Client: What chemical problem does this site pose? The target is an ArnR1-like winged helix-turn-helix domain-containing protein, and the binder is a 92-residue minibinder.

Target sequence: MRRRSYIDVLVEILNEALNGCTKTRLIYRCNLNYQSSKRHLNKLLNARLLVKVKQTSNNATLYKTSEKGKELLQVLRRAKRLISG

Starting design: DDKKIYEIILLAVVKFLLSFPNSKKGQKVVYDYLKKLEKEPGFKDPELKKIAASLIKLLKKSEKKGVSEKEFVKFIRKVLGKIEKEIEKDLN

Consultant: The binder has to cover a largely helical patch rich in leucine, isoleucine and alanine, while accommodating the lysines, arginines and glutamate beside it. Nonpolar surfaces gain from leaving water, whereas charges are costly to bury without a partner. All structures and outcomes here are computed predictions, plausible but not verified by measurement.

Client: In the binder's first helix, Ile8 rests against target Ala47 and Leu49. What does Ile8 to Phe do?

Consultant: It is predicted to strengthen binding greatly, and this becomes the working design. The ring keeps both partners and reaches target Leu10, Leu44 and Leu72, probably filling a nonpolar hollow more completely. Elsewhere, binder Tyr6 and Ile9 gain contact with target Lys68, and binder Phe16 with target Ile7.

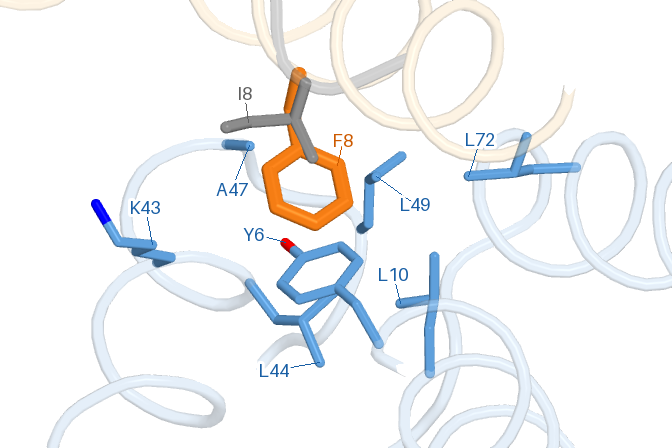
Ile8 to Phe near target Leu10, Leu44, Ala47, Leu49 and Leu72, with the old side chain gray, the new one orange and target residues blue. Only one of the repeated predictions is pictured each time, with dashes for its possible hydrogen bonds; the text follows the consensus of the predictions, so the two can differ.

Client: Binder Phe20 sits in a loop and touches target Ile83. How about Phe20 to Met?

Consultant: That change is expected to reduce affinity sharply, so Phe20 stays. Methionine still touches Ile83, so the contacts don't explain the loss, though its flexible chain may be costly to hold still.

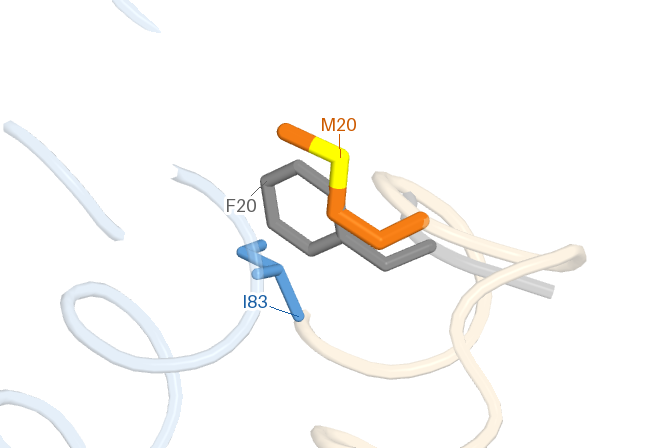
Phe20 to Met beside target Ile83.

Client: And Phe8 to Met, where the binder's ring lies among the target's leucines and Ala47?

Consultant: It is predicted to be very damaging, and the working design keeps its ring. Methionine touches target Tyr6, Ala47 and Leu49 but gives up Leu10, Leu44 and Leu72. A slender chain apparently cannot fill the same space.

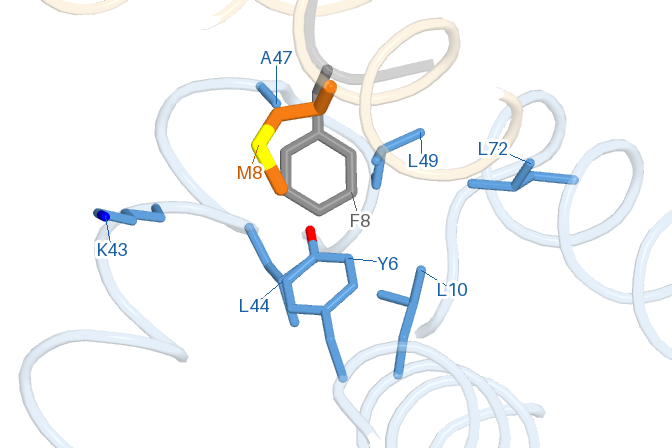
Phe8 to Met among target Tyr6, Leu10, Leu44, Ala47, Leu49 and Leu72.

Client: Phe16, in the binder's first helix, contacts target Ile7, Leu76, Ala79, Lys80 and Ile83. What follows from Phe16 to Trp?

Consultant: Binding is predicted to weaken severely, so Phe16 remains. This design has no reliable placement on the target. The larger double ring may not fit such close surroundings.

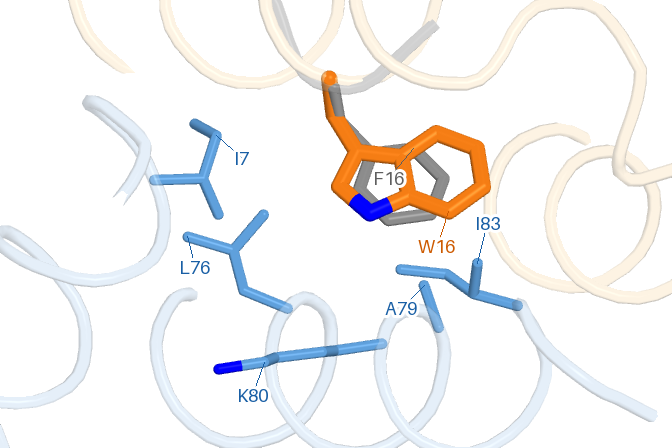
Phe16 to Trp with target Ile7, Leu76, Ala79, Lys80 and Ile83.

Client: In the binder's second helix, Gly26 only grazes target Ala79 and Leu82. What about Gly26 to Ala?

Consultant: This is expected to enhance affinity, and Ala26 joins the working design. The new methyl group settles against target Ala79, although binder Phe8 loses contact with target Leu72. Alanine probably fills a small gap, and it generally steadies a helix better than glycine.

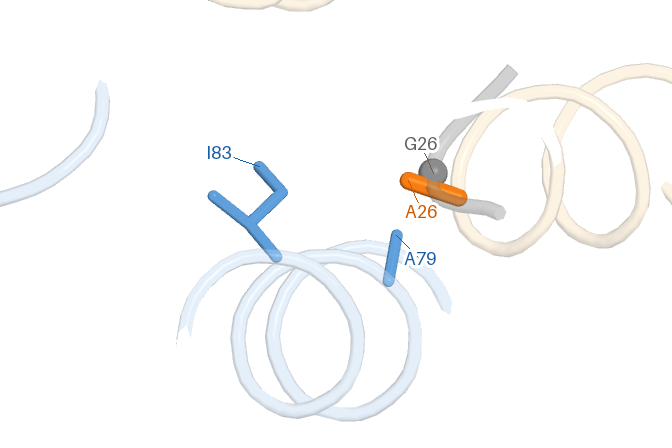
Gly26 to Ala beside target Ala79 and Ile83.

Client: Binder Lys36, on the same helix, forms a salt bridge with target Glu71 but lies near the positive target Lys68. How does Lys36 to Asn fare?

Consultant: The change is predicted to be highly damaging and is dropped. Asparagine makes no lasting target contact, and binder Asp1 loses a backbone hydrogen bond with target Arg48. The salt bridge seems to be worth more than any relief from repulsion.

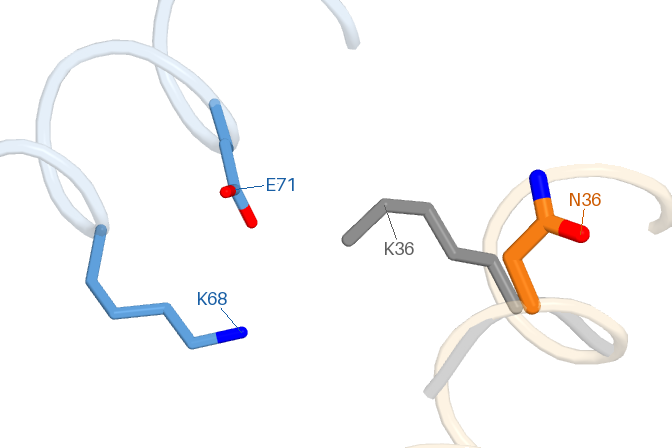
Lys36 to Asn near target Lys68 and Glu71.

Client: With Ala26 in place, binder Phe8 touches target Leu10, Leu44, Ala47 and Leu49. What does Phe8 to Met do here?

Consultant: It is predicted to weaken binding, so Phe8 stays. Methionine holds only target Ala47. Binder Ile9 picks up target Leu72, but that apparently cannot make up for the ring's broad coverage.

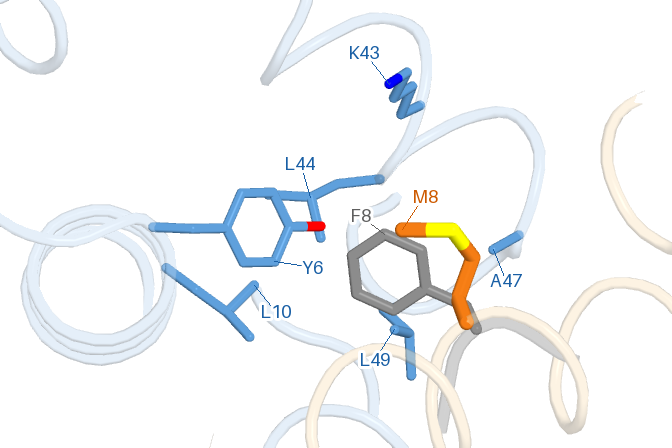
Phe8 to Met near target Leu10, Leu44, Ala47 and Leu49.

Client: Lys4, early in the binder's first helix, just brushes target Asn46 and Ala47. What happens with Lys4 to Phe?

Consultant: A large reduction in affinity is expected, and the change is set aside. No dependable bound arrangement emerges. The lysine's faint contacts don't explain this, though a greasy ring may be poorly suited to the edge of the site.

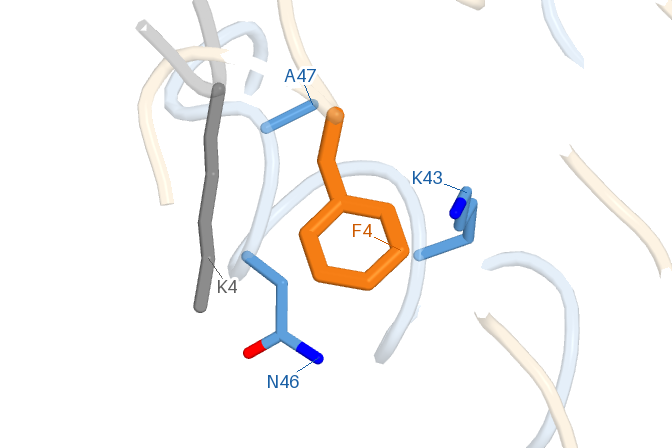
Lys4 to Phe with target Lys43, Asn46 and Ala47.

Client: Back at the binder loop that touches target Ile83, what about Phe20 to Val?

Consultant: That is predicted to be tolerated, with no clear difference, so the working design is unchanged. Valine also meets Ile83, suggesting that a compact, branched side chain can do the ring's job.

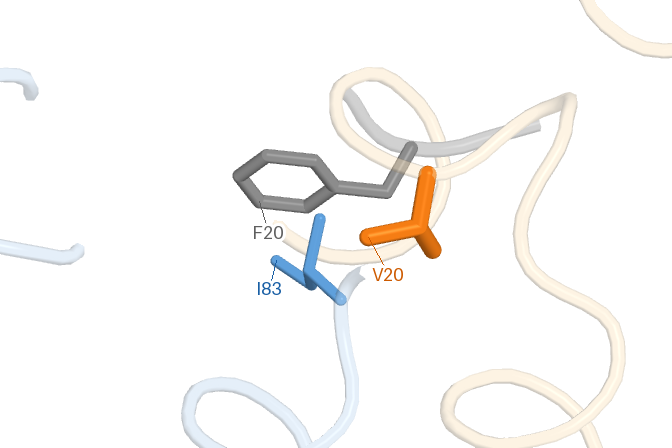
Phe20 to Val beside target Ile83.

Client: Lys4 to Glu reverses a binder charge at the fringe of target Asn46 and Ala47. What is the result?

Consultant: It is expected to reduce affinity, and Lys4 is retained. Glutamate skims the same residues, while binder Phe8 gains target Tyr6. These contacts offer no clear cause.

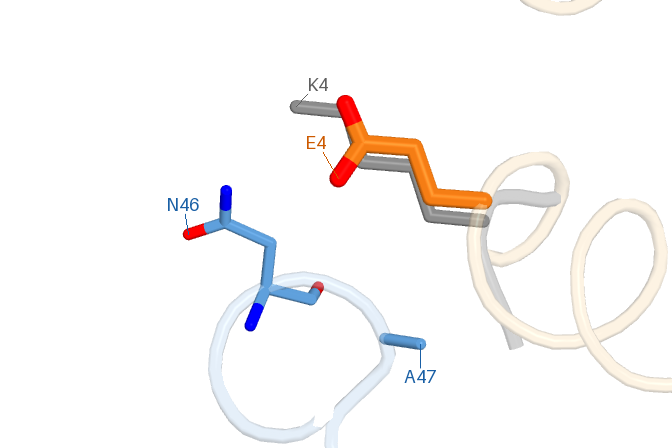
Lys4 to Glu near target Asn46 and Ala47.

Client: And Phe20 to Ile, again replacing the binder ring that leans on target Ile83?

Consultant: Predicted binding is essentially unchanged, and Phe20 stays. Isoleucine preserves the Ile83 contact. Like valine, it is branched and less flexible than methionine, which may matter, although the methionine design also lacks Ala26.

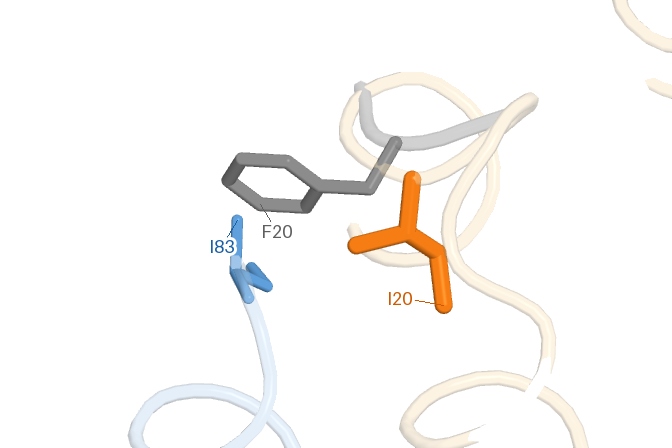
Phe20 to Ile beside target Ile83.

Client: Lys15, in the binder's first helix, lies against target Tyr6. What does Lys15 to Val do?

Consultant: It is predicted to weaken binding greatly and is not kept. The complex is too uncertain to assign new contacts. Valine may be too short to reach the tyrosine, and it is less comfortable in a helix.

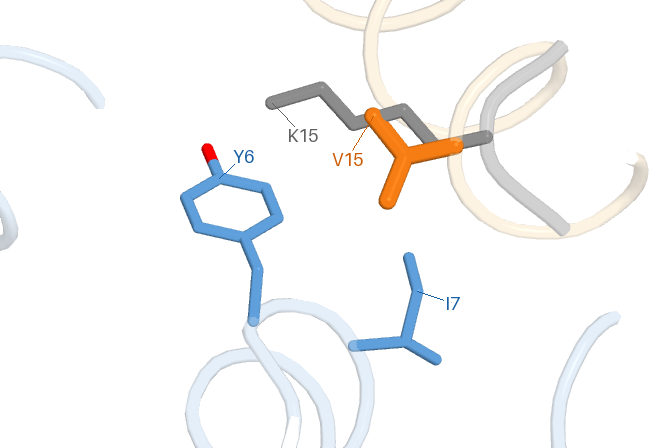
Lys15 to Val with target Tyr6 and Ile7.

Client: Phe16 to Tyr adds a hydroxyl to the binder ring surrounded by target Ile7, Leu76, Ala79, Lys80 and Ile83. How does that design do?

Consultant: The change is predicted to be severely damaging, so phenylalanine remains. As with tryptophan, the binder's position is unresolved. The pocket plausibly has little spare room, and burying an unpaired hydroxyl would add a further cost.

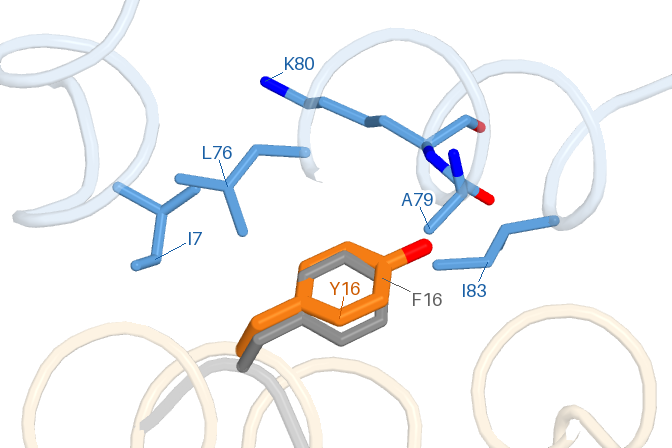
Phe16 to Tyr, laid onto the earlier design's pose, with target Ile7, Leu76, Ala79, Lys80 and Ile83.

Client: Asp1, at the binder's tip, has a backbone hydrogen bond with target Arg48. What about Asp1 to Tyr?

Consultant: Reduced affinity is expected, and the working design keeps Asp1. Tyrosine hardly reaches Arg48, and binder Asp2 loses its salt bridge to that arginine, though binder Phe8 gains target Tyr6. The acidic tip probably helps hold the arginine.

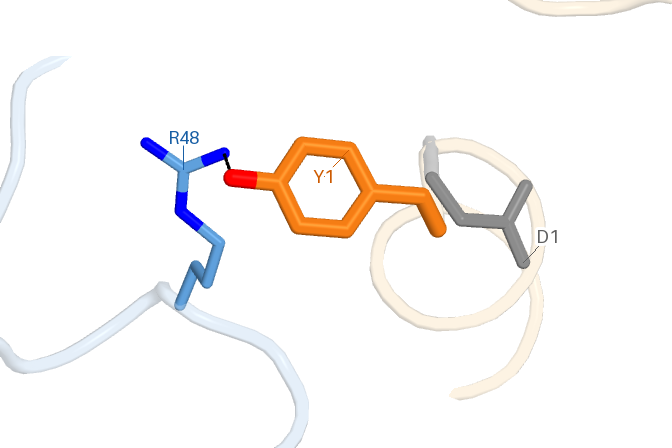
Asp1 to Tyr beside target Arg48.

Client: Lys25, in the binder's second helix, rests on target Leu82. What comes of Lys25 to Leu?

Consultant: It is expected to reduce affinity steeply, so Lys25 stays. Without a trustworthy bound structure, the cause is unclear. Lysine may offer its carbon chain to Leu82 while keeping its charge in water, a combination leucine lacks.

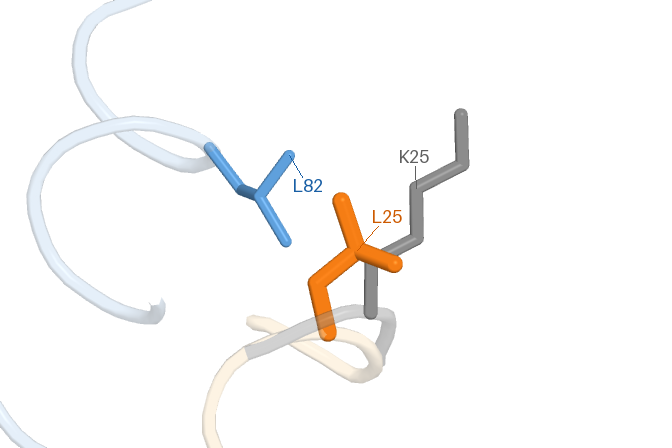
Lys25 to Leu with target Leu82.

Client: Ile5, in the binder's first helix, sits against target Arg48. What does Ile5 to Gln do?

Consultant: This is predicted to be advantageous and enters the working design. Glutamine hydrogen-bonds to the backbone of target Ala47 and Arg48, and lies against target Leu49 and Lys68. Its amide probably satisfies backbone groups exposed where the target's helix turns into a loop, which isoleucine cannot do.

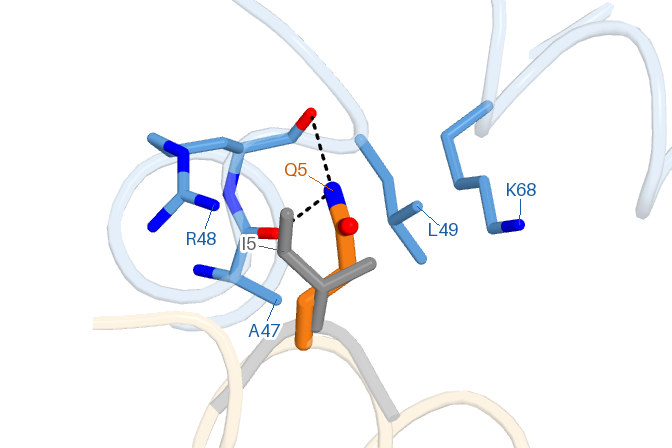
Ile5 to Gln near target Ala47, Arg48, Leu49 and Lys68.

Client: Which design ranks highest overall?

Consultant: The one combining Ile8 to Phe, Gly26 to Ala and Ile5 to Gln. Together, these changes are predicted to strengthen binding greatly over the start, and the interface is modelled with confidence.

Final design: DDKKQYEFILLAVVKFLLSFPNSKKAQKVVYDYLKKLEKEPGFKDPELKKIAASLIKLLKKSEKKGVSEKEFVKFIRKVLGKIEKEIEKDLN

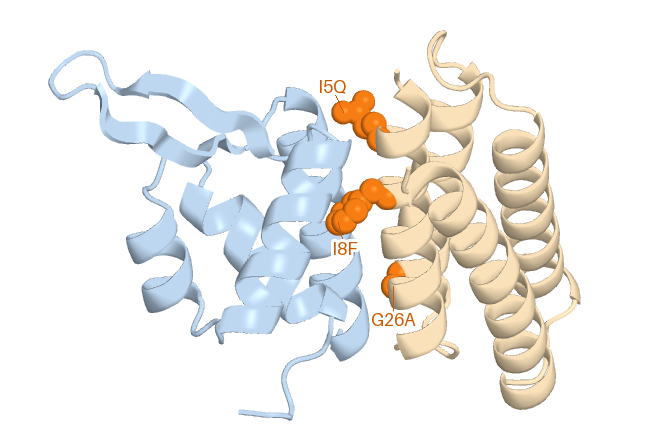
The whole final complex, with the target pale blue, the binder pale orange and the changed side chains Gln5, Phe8 and Ala26 as orange spheres.

Client: So what does this target want from a binder?

Consultant: The predictions favor a closely fitted nonpolar core. Binder Phe8 covers target Leu10, Leu44, Ala47 and Leu49, while binder Phe16 sits among target Ile7, Leu76, Ala79 and Ile83. A small alanine at binder position 26 suits target Ala79, and position 20 accepts phenylalanine, valine or isoleucine against target Ile83. Binder Ile9, Ala12, Val29 and Tyr33 extend this surface, though no change tests them.

Around the core, they favor polar partners: binder Gln5 for the target backbone at Ala47 and Arg48, an acidic tip for target Arg48, and binder Lys36 for target Glu71. In the binder, they argue against methionine at 8 or 20, a larger or hydroxylated ring at 16, glutamate at 4, and the nonpolar replacements tried for Lys4, Lys15 and Lys25, even where the neighboring target residue is itself nonpolar.